Side-chain preferences of a minibinder against bacterial ribosomal protein bS6

The starting design was a 70-residue minibinder whose first and third helices lay against the β-sheet of its target, the bacterial small ribosomal subunit protein bS6.

Target sequence: MTKRRKKLKNYEVLTVFKASLDADEIDKNLSKIEENVNKFEGKIVKVEKIGRKKLAYDIQKFSDGYFVNQIVALPAEKVKEFRRMLKLNDNILRIMLLDITEKAAV

Starting binder sequence: PDDSLERLIQIALRLIKYLGDEASSPILSKLYEKFNKIVKKKPPSSIEELVQMFIDILFDVFEEFEDENQ

The predicted pose of the binder on its target:
């Protein structure tokens, strides 16, 4: 199959964590995200730790953030709950979640 | 350092490609508007600062788009 199944959709998720988190705390947060993705019957496809970057403007008094990019496969009906879980995480300053829809051959 | 800036550029390019696949998105218009506003207020002094400004603007636009179109 050259195209994705319709049951799970791929999402690109760019997260900015508080710069006060150390490497172990980043890993704990990523593990918790993976646990929740698994509970939503999805999976983590890819994780890219980009690293600490200076923000163009302060967010919640942070001038730096730790950037992580992920590809997450989720059922479409679980995406709003996933986004809400990320928004409620006090360690995350910013979230960008994009539906990466791959067209299937028909 | 240099590798992490390059990674952010690649992510931004992927996001722009995905936006292009969605075609003539209102998101692109908002990106252009916000970019012009921020550059006018605080011009970037380096390529690294320019890239970071663009990434932050992408976050702002996507958050606004999600809030408006829920």
């Amino acid at each position: 199959m050259t195209k994705r199944r319709k049951k799970l959709k791929n999402y690109e998720v760019l997260t900015v964590f508080k710069a006060s988190l150390d490497a172990d705390e980043i890993d704990k947060n990523l593990s918790k995200i993976e646990e929740n993705v698994n509970k939503f019957e999805g999976k983590i496809v890819k994780v890219e730790k980009i690293g600490r970057k200076k923000l163009a403007y302060d967010i919640q008094k942070f001038s730096d953030g730790y950037f992580v990019n992920q590809i997450v496969a989720l059922p479409a009906e679980k995406v709003k709950e996933f986004r809400r879980m990320l928004k409620l995480n006090d360690n995350i300053l910013r979230i960008m979640l994009l539906d990466i829809t791959e067209k299937a051959a028909v | 350092p240099d590798d992490s800036l390059e990674r952010l550029i690649q992510i931004a390019l992927r996001l722009i490609k995905y936006l292009g696949d969605e075609a003539s998105s209102p998101i692109l218009s908002k990106l252009y508007e916000k970019f012009n506003k921020i550059v006018k207020k605080k011009p970037p002094s380096s390529i690294e600062e320019l890239v970071q400004m663009f990434i932050d603007i992408l976050f702002d636009v996507f958050e606004e788009f999600e809030d408006e179109n829920q």

The binder's first helix ran from target Ile50 and Lys53 across Leu14 to Leu98. Its third helix passed from the target loop carrying Leu55, Ala56 and Tyr57, over Arg94 and Met96, to Arg83 and Lys87. All structures and mutational effects described here were inferred from computed predictions rather than measured.

The first design put glutamine in place of Phe59 and aspartate in place of Glu63. Predicted affinity was lower. Phe59 had rested against target Leu14, Val16, Arg94, Ile95 and Met96, while Glu63 formed a salt bridge with Arg94. The variant could not be placed reliably, and either the lost ring or the shorter acid may have been responsible.

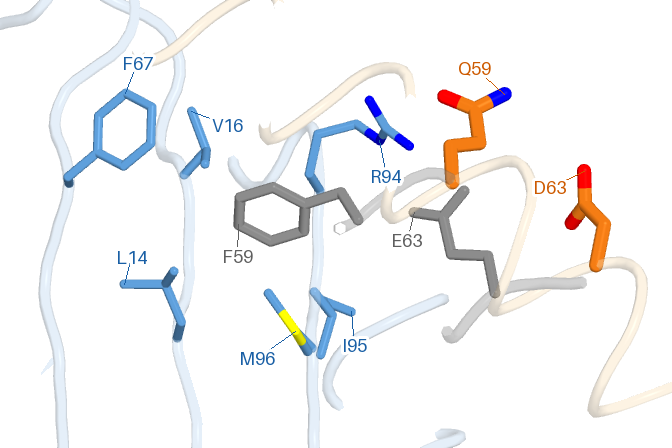
Gln59 and Asp63 overlaid on the earlier pose near target Val16, Arg94 and Met96, with old side chains gray, new ones orange and target residues blue. These views use one predicted model apiece and draw its polar contacts as dashes; the text goes by what most predictions agree on, which may be fewer bonds.

Isoleucine in place of Phe59, on its own, lowered predicted affinity. No dependable pose emerged. Since isoleucine is also hydrophobic, the patch around target Leu14 and Met96 probably favored the reach and flat shape of the ring.

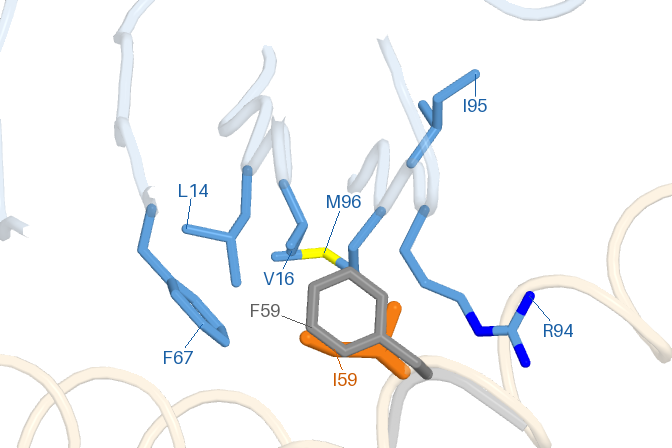
Isoleucine in place of Phe59, with target Leu14, Val16 and Met96.

With histidine in place of Ser4, predicted affinity was lower. The serine had touched target Ile50 and hydrogen-bonded to Lys53. A ring may have been too bulky there, although the variant's position was uncertain.

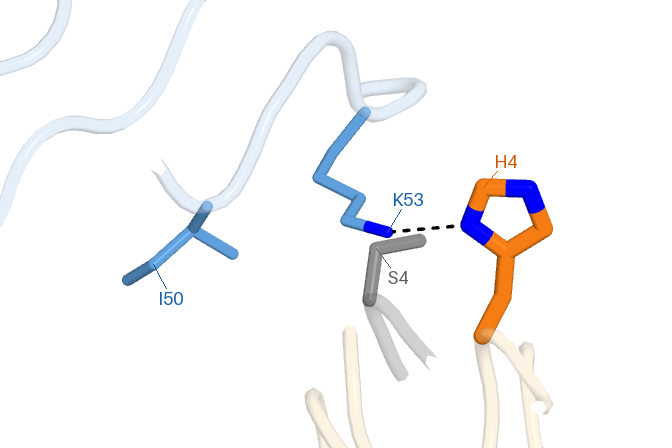
Histidine in place of Ser4, with target Ile50 and Lys53.

Tyrosine in place of Ser4 also gave lower predicted affinity, with no clear binding mode. Its hydroxyl lies much farther from the backbone than serine's, so both results suggested a preference for a small residue beside target Ile50 and Lys53.

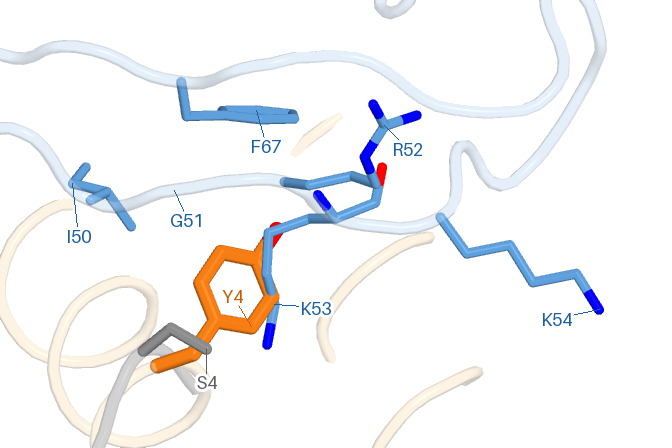
Tyr4 overlaid on the earlier pose near target Ile50 and Lys53.

The next design combined leucine in place of Tyr18 with valine in place of Phe59, and its predicted affinity was lower. Tyr18 had lain against target Leu98 and Ile100, and Phe59 against the patch around Met96. Smaller side chains plausibly covered less of the sheet, but the pose was unresolved and the two effects were inseparable.

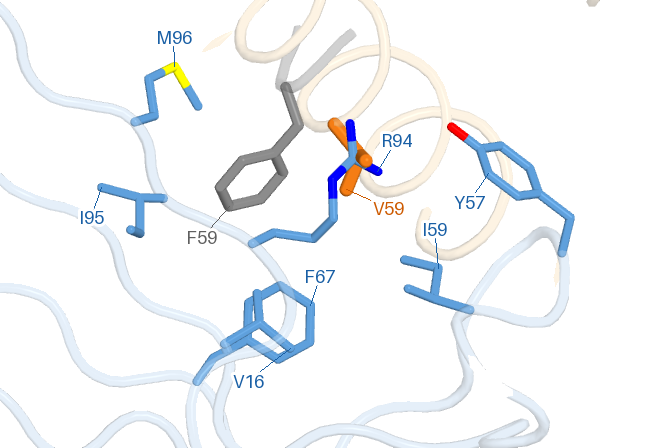
Val59 overlaid on the earlier pose near target Val16, Arg94 and Met96.

Glutamine in place of Leu5, with glutamate in place of Asp67, left predicted affinity essentially unchanged. Gln5 hydrogen-bonded to target Lys53, which leucine had only grazed, while Glu67 lost the aspartate's salt bridge to target Lys87. Gain and loss may have cancelled. The starting sequence remained the working design.

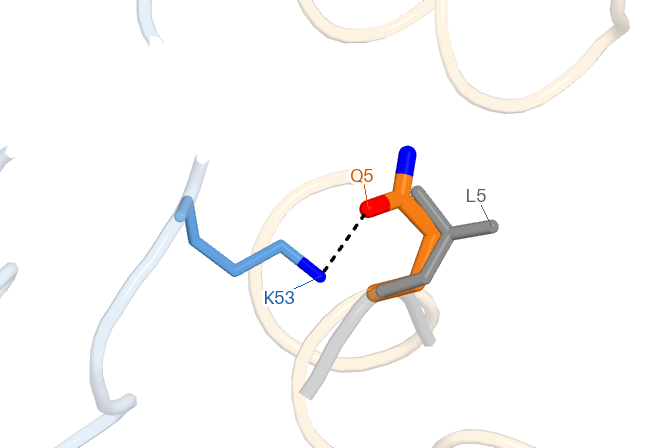
Glutamine in place of Leu5, with target Lys53.

Methionine in place of Arg7 and glutamine in place of Asp56 gave higher predicted affinity, and both entered the working design. Arg7 had hydrogen-bonded to the backbone of target Lys49, whereas Met7 packed against target Ile50. Gln56 kept the aspartate's contacts with target Ala56 and Tyr57, including a hydrogen bond to the Ala56 backbone, and added packing on Leu55 and hydrogen bonding to Tyr57. Binder Ile38 and Ile57 also engaged that tyrosine, and the backbone of Phe59 bonded to target Arg94. The longer, neutral amide may have suited the loop's backbone better, but neither mutation was tested alone.

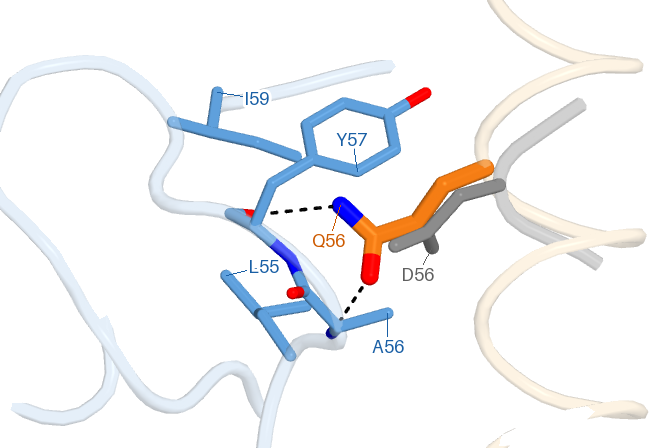
Glutamine in place of Asp56, with target Leu55, Ala56 and Tyr57.

With tyrosine in place of Gln52 and aspartate in place of Ile55, predicted affinity was far lower than in the new working design. Gln52 had contacted target Leu55, Ala56 and Phe67, while binder Ile55 had brushed target Leu14, Phe67 and Met96. The variant had no reliable placement. A charge beside this nonpolar surface could have been costly, as could the tyrosine's bulk.

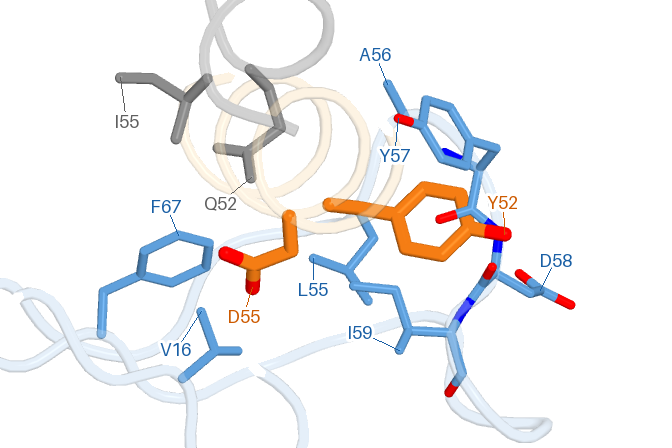
Tyr52 and Asp55 overlaid on the earlier pose near target Leu55, Ala56 and Phe67.

Alanine in place of Glu22, together with lysine in place of Glu63, lowered predicted affinity sharply. The glutamates had formed salt bridges with target Lys103 and Arg94, respectively. Removing both acids and introducing a positive charge probably spoiled the electrostatic match, though the new contacts could not be established.

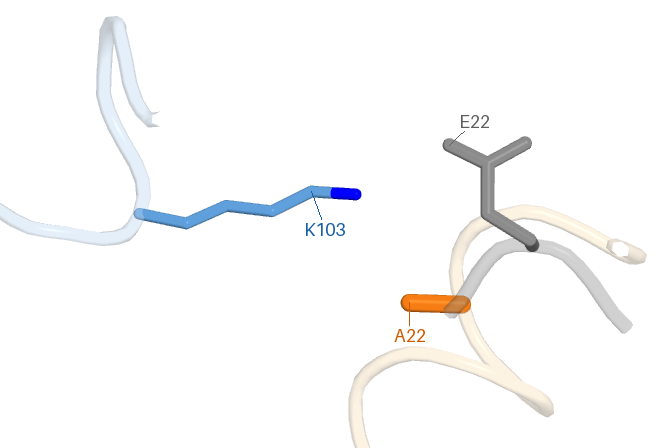
Ala22 overlaid on the earlier pose near target Lys103.

A design with glutamine in place of both Leu8 and Ile11 had lower predicted affinity. Leu8 had packed against target Ile50 and Lys53, and Ile11 against target Leu14 and Asn69. Its pose was uncertain, but polar amides were presumably poor substitutes at one or both sites.

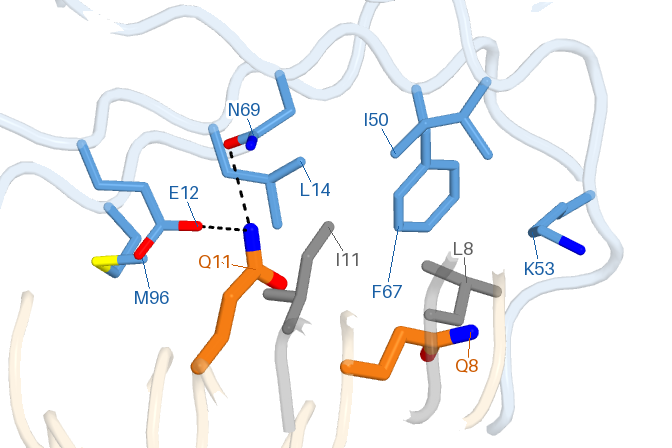
Glutamine in place of Leu8 and Ile11, with target Leu14, Ile50, Lys53 and Asn69.

Alanine in place of Gly20 lowered predicted affinity. The glycine had made no persistent contact with the target and the variant lacked a trustworthy pose, so the contacts did not explain this result.

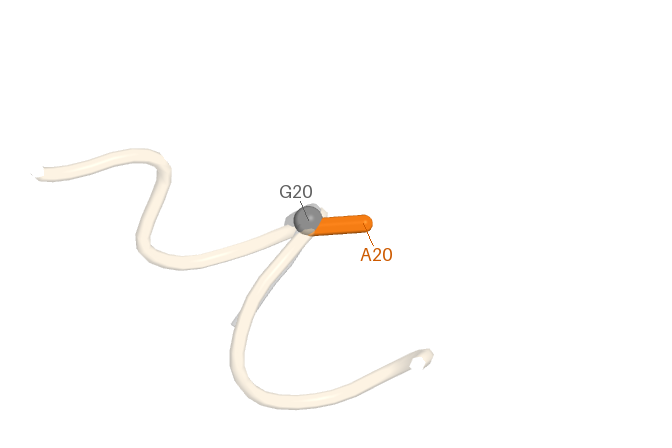
Alanine in place of Gly20, with no target residue near enough to be drawn.

With tyrosine in place of Arg14, predicted affinity was much lower. The arginine had formed a salt bridge with target Glu12, which a neutral ring cannot reproduce. That loss was a likely cause, although the variant's geometry remained undetermined.

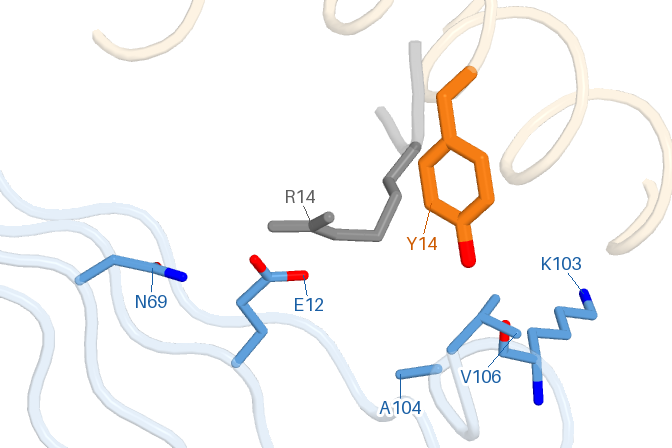
Tyr14 overlaid on the earlier pose near target Glu12 and Asn69.

Isoleucine in place of Phe59, now alongside Met7 and Gln56, gave far lower predicted affinity. Phe59 had still spanned target Leu14, Val16 and Arg94 to Met96, with its backbone bonded to Arg94. The variant could not be positioned with confidence, again suggesting that a branched side chain did not substitute for the ring.

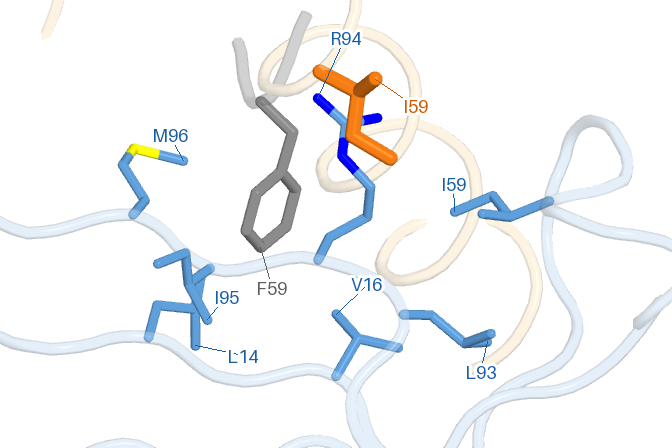
Binder Ile59 overlaid on the earlier pose near target Leu14, Val16, Arg94 and Met96.

Serine in place of Met7 and tryptophan in place of binder Glu48 made predicted affinity much lower. Met7 had covered target Ile50, and Glu48 had paired with target Lys53. No credible pose was obtained, and lost packing, lost charge or added bulk could each have contributed.

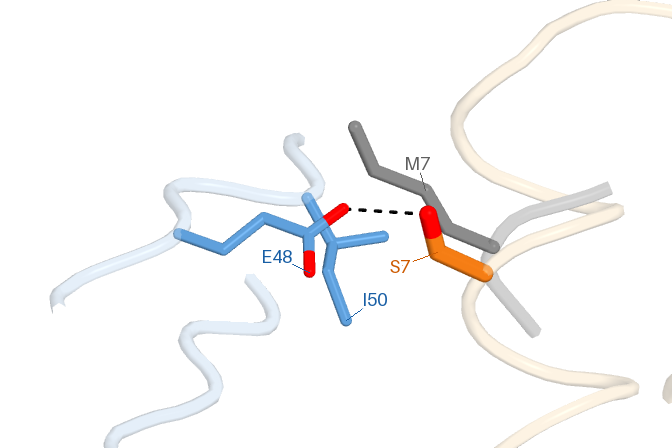
Serine in place of Met7, with target Glu48 and Ile50.

With isoleucine in place of Gln52, predicted affinity was far higher, and the mutation joined the working design. The glutamine had lain against target Leu55, Ala56 and Phe67, whereas isoleucine packed against Lys53 and Leu55. Binder Glu48 gained packing on target Lys53, and binder Ile57 on target Tyr57, although Phe59 lost its backbone hydrogen bond. A compact hydrocarbon probably suited the target's leucine and the aliphatic stem of its lysine better than an amide did.

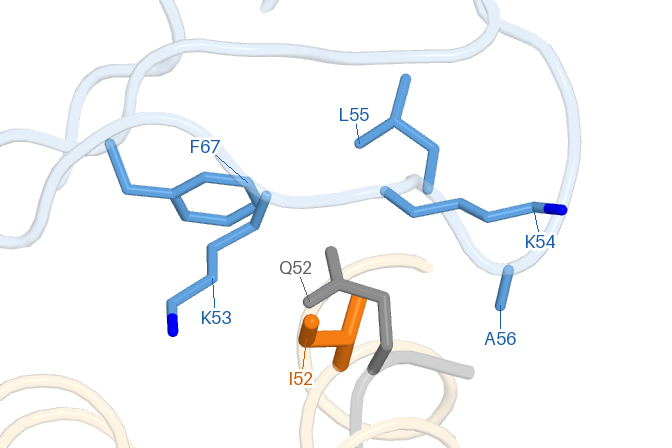
Isoleucine in place of Gln52, with target Lys53, Leu55, Ala56 and Phe67.

Threonine in place of binder Ile55 left predicted affinity far lower than that of the updated working design. Like isoleucine, it skimmed target Leu14 and Phe67, but it no longer reached Met96. Binder Glu48 lost its packing on target Lys53, and Glu66 its salt bridge to target Lys87. Such modest changes hardly explained the size of the effect, but polarity beside a hydrophobic surface may have been costly, consistent with the earlier aspartate design.

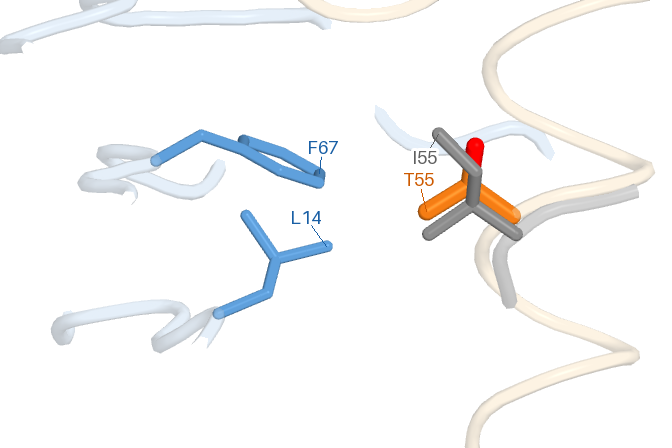
Threonine in place of Ile55, with target Leu14 and Phe67.

Isoleucine in place of Phe59, with Ile52 now present, gave lower predicted affinity. The isoleucine touched target Arg94 and Met96 but lost the ring's contacts with Leu14, Val16 and Ile95, supporting the inference that it covered too little of the patch. Binder Phe62 also lost contact with target Met96, and Glu66 its bridge to target Lys87. Met7 gained contact with target Glu48, while binder Lys42 approached the like-charged target Lys54.

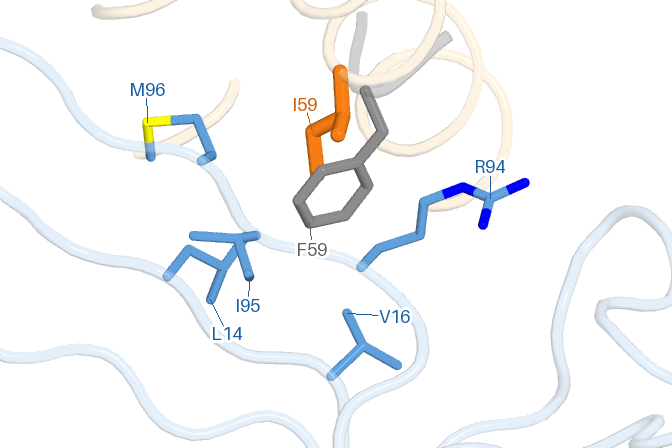
Isoleucine in place of Phe59, with target Leu14, Val16, Arg94, Ile95 and Met96.

The best design overall carried methionine in place of Arg7, isoleucine in place of Gln52 and glutamine in place of Asp56. Its predicted affinity was far higher than at the start, and its interface was modelled with confidence.

Final binder sequence: PDDSLEMLIQIALRLIKYLGDEASSPILSKLYEKFNKIVKKKPPSSIEELVIMFIQILFDVFEEFEDENQ

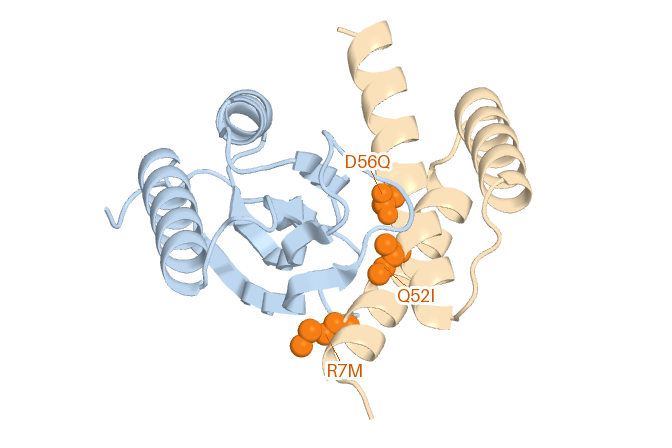
The whole final complex, with the target pale blue, the binder pale orange and the side chains that differ from the start as orange spheres.

The predictions favored a binder that covered the target's sheet with nonpolar side chains: phenylalanine at position 59 over target Leu14, Val16 and Met96, isoleucine at 52 against target Lys53 and Leu55, and isoleucine at 55 despite its light contacts. Paired mutations gave less direct support to binder Met7, Leu8, Ile11 and Tyr18, and to Gln56 as a hydrogen-bonding partner for the target loop. Around this core they favored complementary charges, most clearly Arg14 opposite target Glu12 and, more tentatively, binder glutamates 22, 48 and 63 opposite target Lys103, Lys53 and Arg94. They disfavored smaller side chains at binder position 59, polar ones at 55, rings at 4, alanine at 20, and the removal or reversal of those paired charges.